# Shaping a nanobody against SdhE

The starting design was a nanobody that set its CDR2 and CDR3 loops, along with part of its framework, against SdhE, an FAD assembly factor from Gammaproteobacteria.

SdhE sequence: MMASELRWRCRRGMRELDILLEDYLNQHYECASVEEQRAFKKLLALTDPQLYGYLLGKQVPAEKPLQRVVNRIIKAEKTLQ

Starting nanobody: QVQLQESGGGLVQSGGSLRLSCAASRNSFRVNGMGWYRQAPGNQRELVASINKNGRTDYVDSVKGRFTISRDIAENTVYLQMNSLNPEDTAVYYCKGLYERGITLVDYWGKGTQVTVSS

Modelled complex:
């Protein structure tokens, strides 16, 4: 998958979502396992309300691989603060 | 189902301009974003321009300042204005739409339109 397409799918037009997704893409995606990369692509296939719920809200994905990649995205931001 | 149809391709001399259109069939789905891709012989298909639902645009470096993506929401149509064309822009151009269906995004592709730039 082209890096430009992944970046396009990260840009949701909400600043907080865009920062979380683009930071993960820039800093962690290429070094992630194939399983984690697949889970991230699956996460990007969700609509904005669903992403907001998982990344910024209180919702937890039912699928374990999605839970893990969501946690890595959120943890990466917290370690910078 | 969404059907996408490109038009506006053709043969043009170097330095010339073309305007591509991509019309979407009527549908009840919200568009999340639209993009233009191109594929030259022997190459992989590449994203050249995109526009999201909020109107934010992005371009690959090789077309910045020459190509402009825009949309007409009322007509369900996205455009690619291509100026200062050169032979390296020769490719089949495809539009792709990202549509919200339930809780997921679904990709729809057009069939492509040929752009040929002669020296």
């Amino acid at each position: 998958m082209m890096a430009s397409e992944l970046r396009w799918r990260c840009r949701r037009g909400m600043r907080e979502l865009d920062i979380l997704l683009e930071d993960y893409l820039n800093q962690h995606y290429e070094c992630a396992s194939v399983e984690e990369q697949r889970a991230f692509k699956k996460l990007l296939a969700l609509t904005d309300p669903q992403l907001y719920g998982y990344l910024l809200g209180k919702q937890v994905p039912a699928e374990k691989p999605l839970q893990r990649v969501v946690n890595r995205i959120i943890k990466a931001e917290k370690t910078l603060q | 189902q969404v059907q996408l149809q490109e038009s506006g391709g053709g043969l043009v001399q170097s330095g010339g301009s073309l305007r591509l259109s991509c019309a979407a069939s009527r549908n009840s789905f919200r568009v999340n974003g639209m993009g233009w891709y191109r594929q030259a012989p022997g190459n992989q298909r590449e994203l050249v321009a995109s526009i999201n639902k909020n109107g934010r645009t992005d371009y690959v470096d090789s077309v910045k300042g020459r190509f402009t993506i825009s949309r007409d929401i009322a007509e369900n149509t996205v455009y690619l204005q291509m100026n200062s064309l050169n032979p390296e822009d020769t490719a089949v151009y495809y539009c792709k739409g990202l549509y919200e269906r339930g809780i997921t995004l679904v990709d729809y592709w057009g069939k492509g339109t040929q752009v040929t730039v002669s020296s």

Every structure and outcome here came from prediction, with no affinity measured. Residues are numbered sequentially along each chain, without an antibody numbering scheme.

SdhE's W8 lay at the center, surrounded by the nanobody's Y37, L47, S50, K96 and L98. Around it, binder residues K96, D107, D58 and K53 formed salt bridges with target E5, R9, R11 and D48, respectively. CDR3 also ran alongside target A45 and T47, hydrogen-bonding backbone to backbone. Each trial altered the parent sequence, meaning the best design up to that point.

## CDR3 and the helix bearing SdhE's W8

Trial 1 combined M34F and L105F. In CDR1, M34 grazed target W8, while in CDR3, L105 lay against target A45 and T47 and shared a backbone hydrogen bond with A45. Predicted binding was greatly reduced, and no reliable pose emerged. Either ring may have been too bulky.

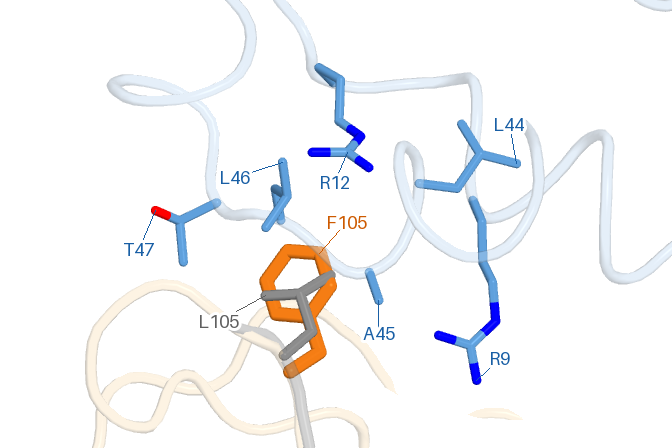
L105F near target A45 and T47, with the old side chain gray, the new one orange and target residues blue. In every panel, a dashed line is a polar contact in that particular model; the discussion ignores those that don't recur across predictions.

Trial 2 made K96H and T104H in CDR3. K96 had paired with target E5 and rested on W8, whereas T104 only brushed target residues 45 to 47. Predicted binding was reduced. H96 kept the W8 contact but lost the salt bridge, and the nanobody shifted, shedding packing elsewhere. Histidine, shorter and mostly neutral, was probably a poor partner for the glutamate.

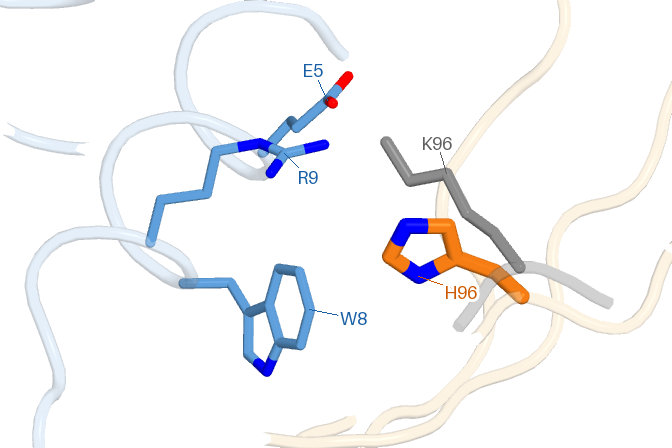
K96H beside target E5, W8 and R9.

Trial 3 brought together L98F, E100S and L105M, all in CDR3. L98 had covered target W8 and R9, E100 touched T47, and L105 met A45 and T47. Predicted binding fell sharply. With no dependable complex to inspect, the cause remained unclear.

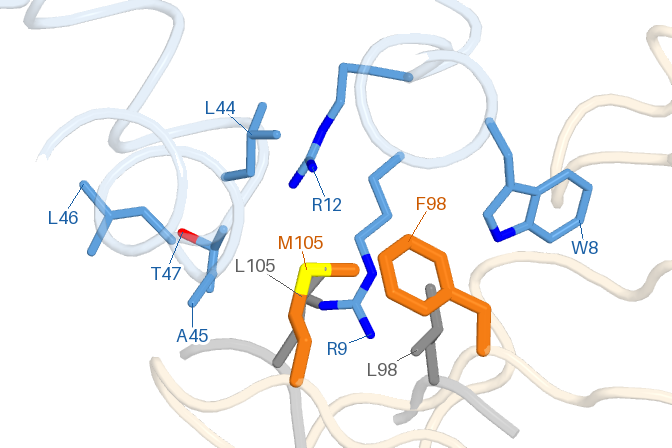
L105M and L98F near target W8, R9 and A45.

Trial 4 paired L98F with E100F, placing rings where the parent sequence contacted target W8, R9 and T47. Predicted binding was again much reduced, with no trustworthy pose. Crowding of the tryptophan by F98 could explain both this trial and the previous one.

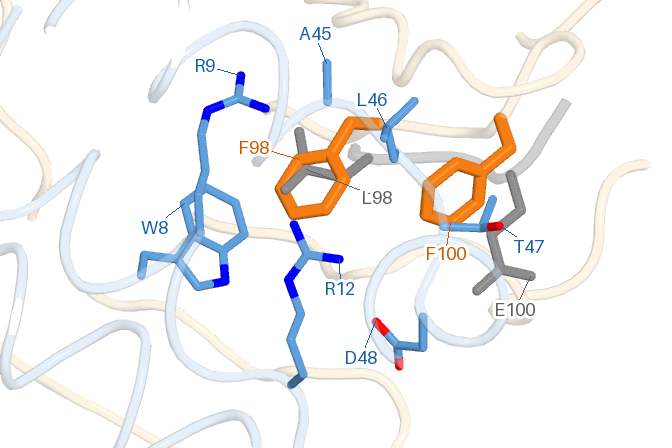
E100F and L98F laid onto the parent's pose, near target W8, R9 and T47.

In trial 5, L105R replaced the leucine on target A45 and T47, and D107F replaced the CDR3 aspartate paired with target R9. A large reduction in predicted binding followed, and the placement became uncertain. Phenylalanine could not preserve the salt bridge, a plausible cost.

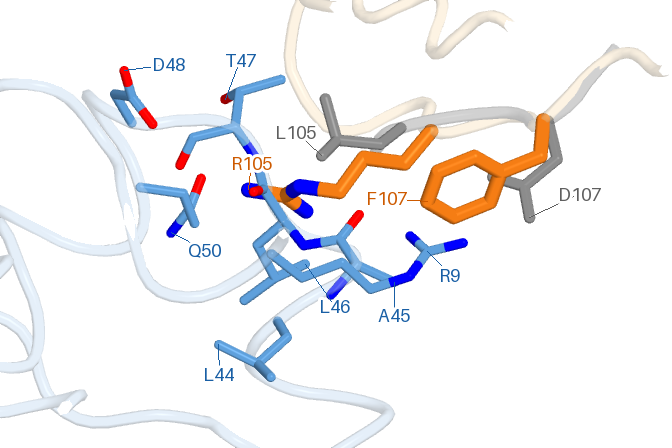
L105R and D107F laid onto the parent's pose, near target R9, A45 and D48.

Trial 6 tried L98I and L105I, exchanging the leucines on target W8 and R9 and on A45 and T47 for their isomer. Predicted binding dropped steeply, leaving no convincing pose. Isoleucine branches closer to the backbone, so shape may have mattered beyond hydrophobicity.

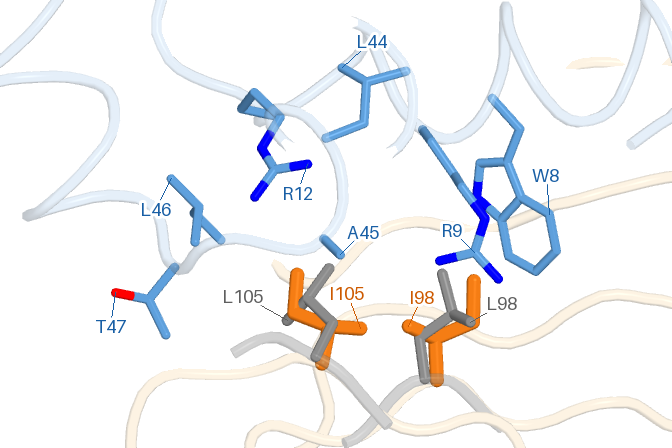
L105I and L98I with target W8, R9, A45 and T47.

Trial 7 introduced K96V and L105Y, changing the partner of target E5 and the leucine over A45. Predicted binding was strongly reduced, and the complex could not be modelled with confidence. As in trial 2, removing the lysine's charge was a possible cause.

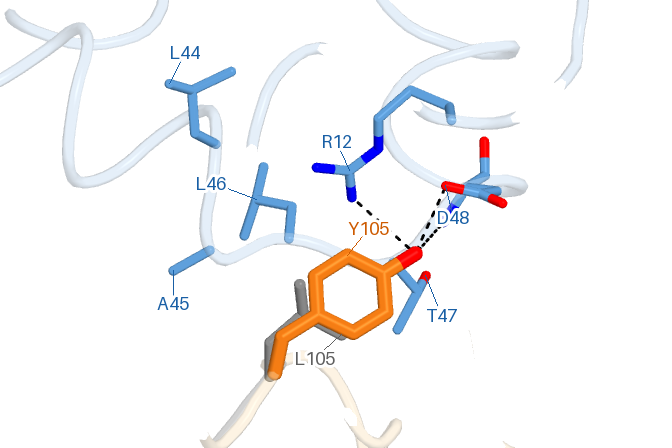
L105Y beside target A45, T47 and D48.

Trial 8 joined L98M to D107Q, altering the packing on target W8 and R9 and the salt bridge to R9. Predicted binding was far lower, with no settled pose. Neutral glutamine would be expected to hold arginine less firmly, though the substitutions were not tested separately.

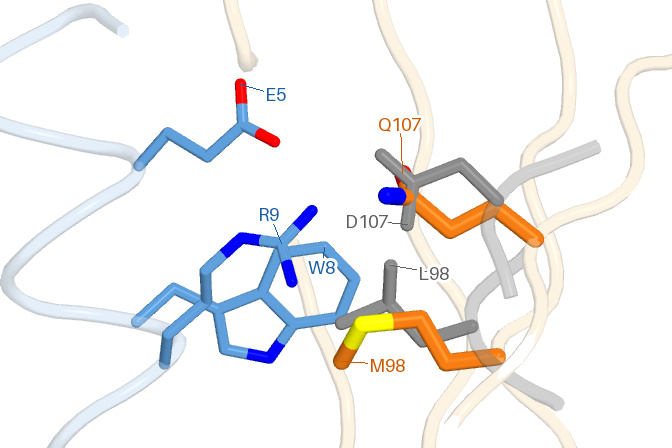
L98M and D107Q facing target E5, W8 and R9.

## The rim and SdhE's loops

Trial 9 combined N54S in CDR2 with I103L and L105V in CDR3. The original residues hydrogen-bonded to the target backbone at G13, T47 and A45, respectively. Predicted binding was essentially unchanged, and the parent sequence stayed. S54 and L103 lost their hydrogen bonds, but L103 reached target Q50 and V105 kept its bond to A45. That bond needs no particular side chain, which may explain why valine was tolerated.

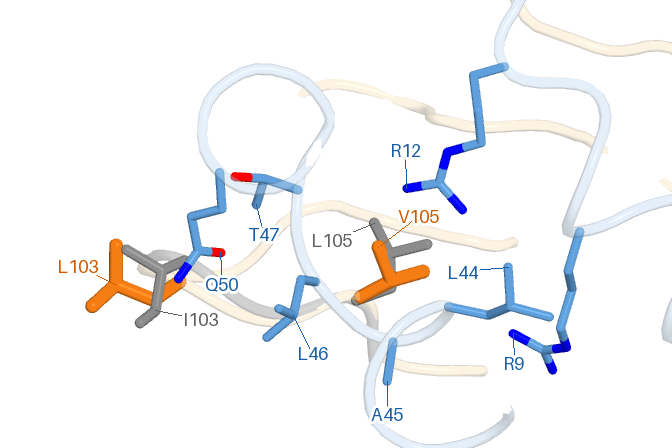
L105V and I103L along target A45, T47 and Q50.

Trial 10 made I103L and L105R in the same stretch bordering target T47 and A45. This reduced predicted binding. R105 formed a salt bridge with target D48 but approached the positive R9 and R12, while L103 lacked the backbone bond and binder K96 slipped off W8. Repulsion may have offset the new pairing.

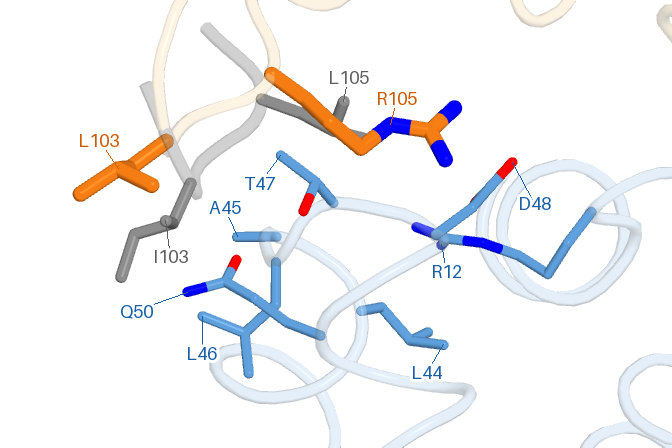
L105R and I103L near target R12, D48 and Q50.

Trial 11 coupled N54S with D107F, at residues that had bonded to target G13 and R9. Predicted binding was heavily reduced, and no clear pose formed. Because N54S had been tolerated in trial 9, suspicion fell on the missing aspartate.

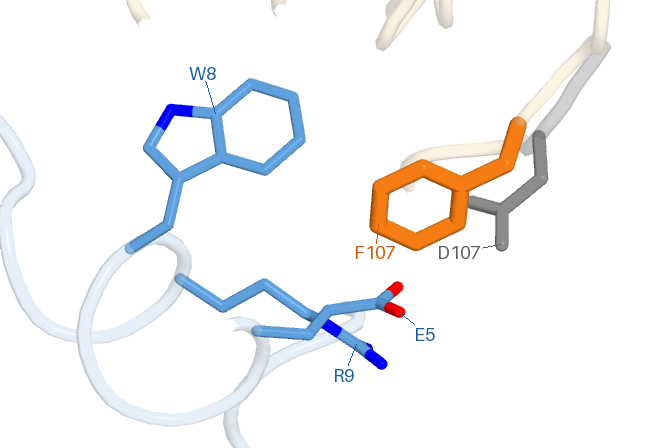
D107F beside target E5, W8 and R9.

Trial 12 tested G102T, at a CDR3 glycine skimming target T47, with D107W, at the partner of target R9. Predicted binding suffered a large reduction, without a credible pose. Every variant lacking D107 fared this way, suggesting that its salt bridge outweighed its proximity to the negative target E5.

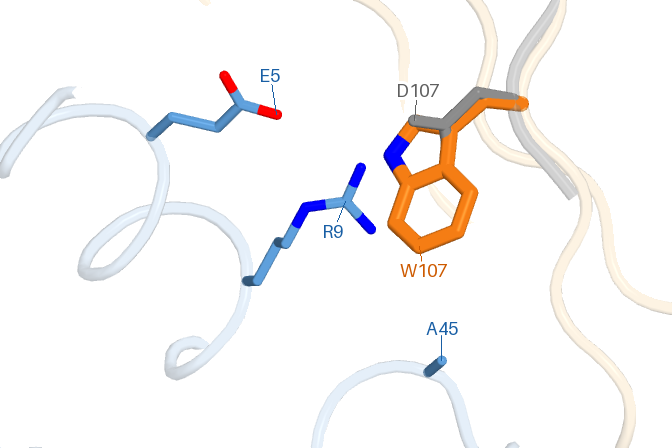
D107W laid onto the parent's pose, near target E5, R9 and A45.

## The surface around SdhE's W8 and R11

Trial 13 made G35F, at a CDR1 glycine just reaching target W8, and D58Q, at the CDR2 aspartate paired with target R11. Predicted binding was greatly reduced, and the pose was unreliable. A ring at position 35 may have taken space the tryptophan needed.

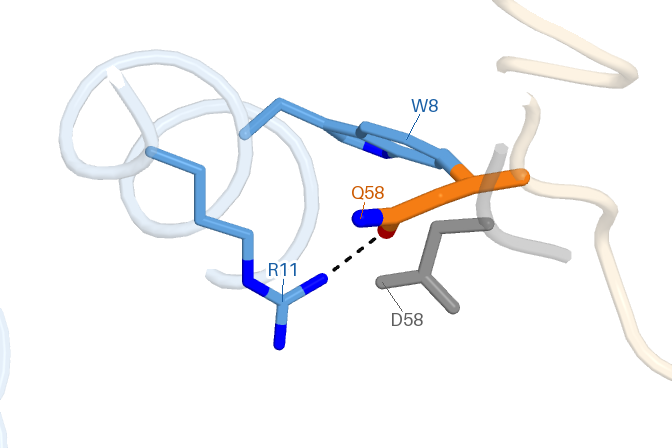
D58Q next to target W8 and R11.

Trial 14 combined S50T in CDR2 with L98P and L105M. S50 and L98 had flanked target W8, and L105 lay over A45 and T47. Predicted binding declined severely, with no well-defined complex. Proline might have distorted the CDR3 backbone, but its effect was not isolated.

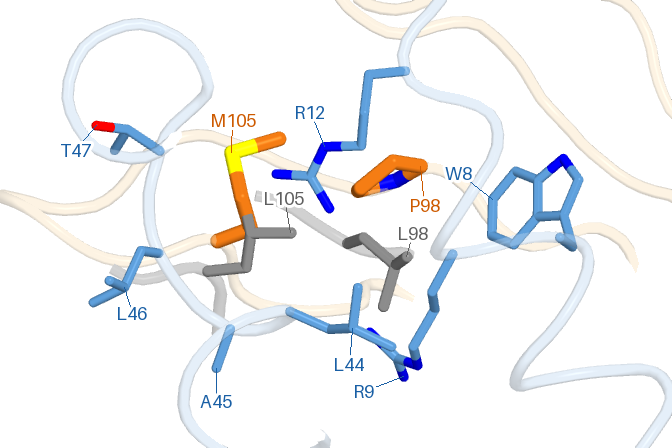
L105M and L98P near target W8, R9 and A45.

Trial 15 introduced D58M and T104L. D58 had formed the salt bridge with target R11, and T104 lightly touched target residues 45 to 47. Predicted binding improved, and both substitutions entered the parent sequence. M58 lay against target R7, W8 and R11, L104 remained peripheral, and binder I103 gained contact with Q50. Flexible methionine plausibly suited the tryptophan and the arginines' hydrocarbon stems, although T104L may have contributed.

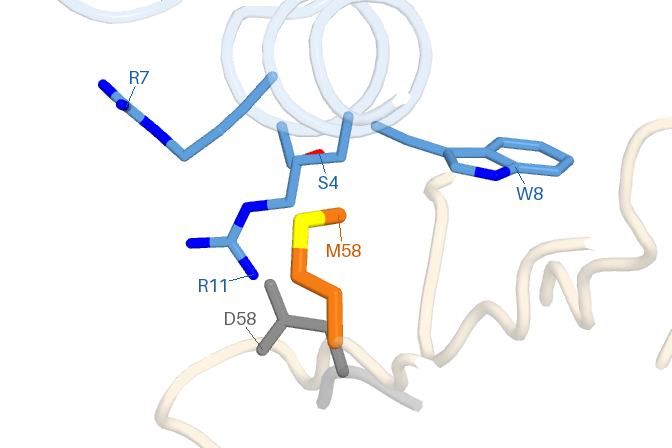
D58M among target R7, W8 and R11.

Trial 16 added N32H, R56F and I103T. In CDR1, N32 grazed target D48. In CDR2, R56 paired with target D18 but sat near the like-charged R11, while I103 contacted target T47 and Q50. Predicted binding was improved, and all three were carried forward. H32 met target R12, F56 covered R11 and G13, and T103 retained the backbone bond to T47, though binder N54 lost its hydrogen bond and M58 its R11 contact. Trading repulsion for aromatic packing was one possible benefit.

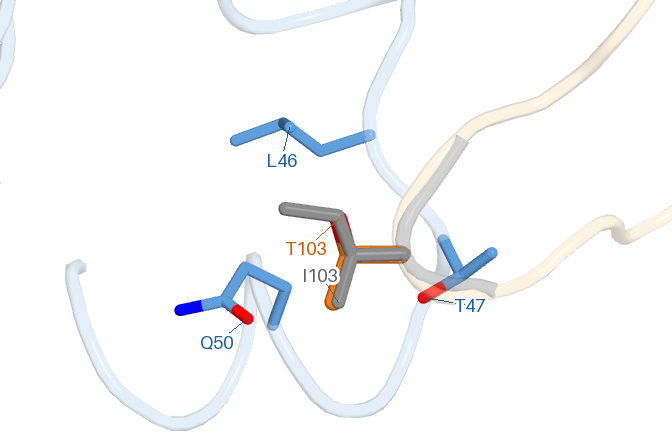
I103T alongside target L46, T47 and Q50.

Trial 17 paired M34I, at the edge of target W8, with L98M, directly against W8 and R9. The result was improved predicted binding, and this became the parent sequence. The contacts stayed the same and did not explain the gain. L98M had also appeared in trial 8, so the loss there probably reflected D107Q or the different background.

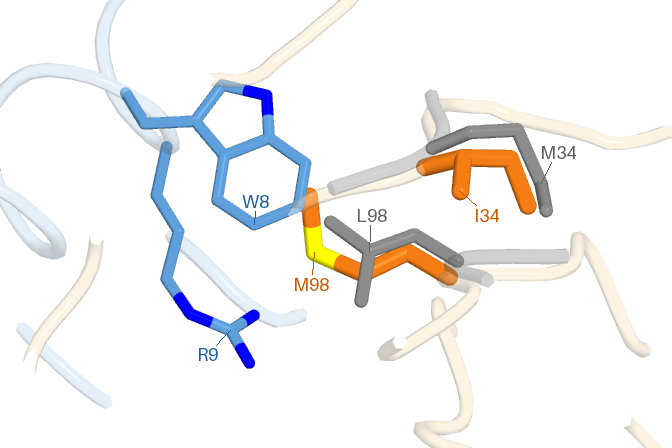
L98M and M34I by target W8 and R9.

Trial 18 made G35I and E100P, where glycine had brushed target W8 and glutamate had rested on T47. Predicted binding was sharply reduced. I35 pressed against target E5 and W8, and P100 scarcely reached T47. Despite some new contacts nearby, framework residues Y37 and L47 lost their packing on W8, suggesting that isoleucine had disturbed the pocket.

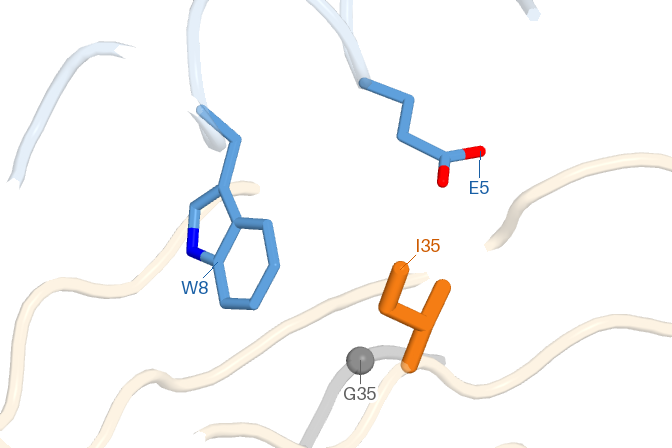
G35I beside target E5 and W8.

Trial 19 combined V31P, at a CDR1 position without stable target contact, with G35I beside target W8. Predicted binding was again greatly reduced. P31 stayed clear of the target, while I35 met E5 and W8 and binder Y37 stopped packing against both. The repeated pattern pointed to crowding at position 35.

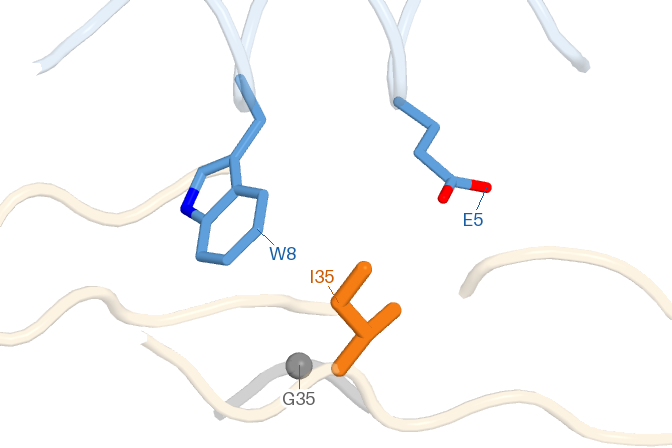
G35I with target E5 and W8.

## What SdhE wants from a binder

The best design came from trial 17 and carried N32H, M34I, R56F, D58M, L98M, I103T and T104L. Its predicted binding was greatly improved over the start, and its interface was modelled with confidence.

Final nanobody: QVQLQESGGGLVQSGGSLRLSCAASRNSFRVHGIGWYRQAPGNQRELVASINKNGFTMYVDSVKGRFTISRDIAENTVYLQMNSLNPEDTAVYYCKGMYERGTLLVDYWGKGTQVTVSS

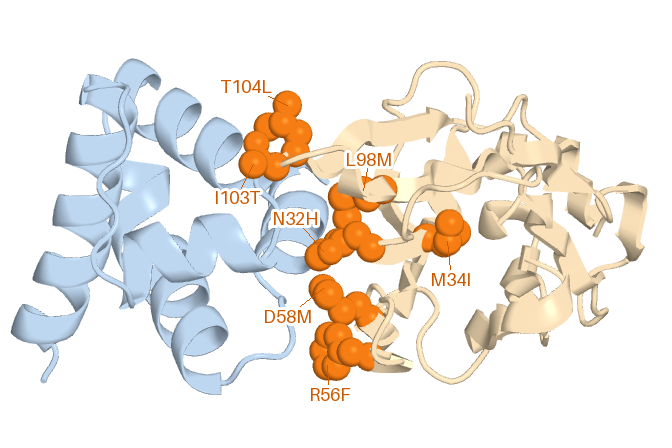
The final complex, with SdhE pale blue, the nanobody pale orange and side chains that differ from the start as orange spheres.

The predictions favored a snug pocket for target W8, lined by the binder's aromatic Y37, nonpolar L47, small S50, and flexible M58 and M98, with glycine at 35 leaving room. Beside it, they favored charge pairing: lysine at 96 for target E5 and aspartate at 107 for target R9. Binder K53 also kept its salt bridge to target D48, though it was never varied.

Near target R11, the preferred design used neutral groups, with binder F56 packing on the arginine and N52 bonding to its backbone. Along target A45 and T47, it kept backbone hydrogen bonds from binder positions 105 and 103, with leucine at 105, where valine also appeared acceptable.

Since substitutions always came in groups, these preferences remain inferences. Taken together, the predictions argued against bulk at binder position 35, rings or branching near the backbone at 98, aromatic or positive side chains at 105, and removing the charges at 96 and 107.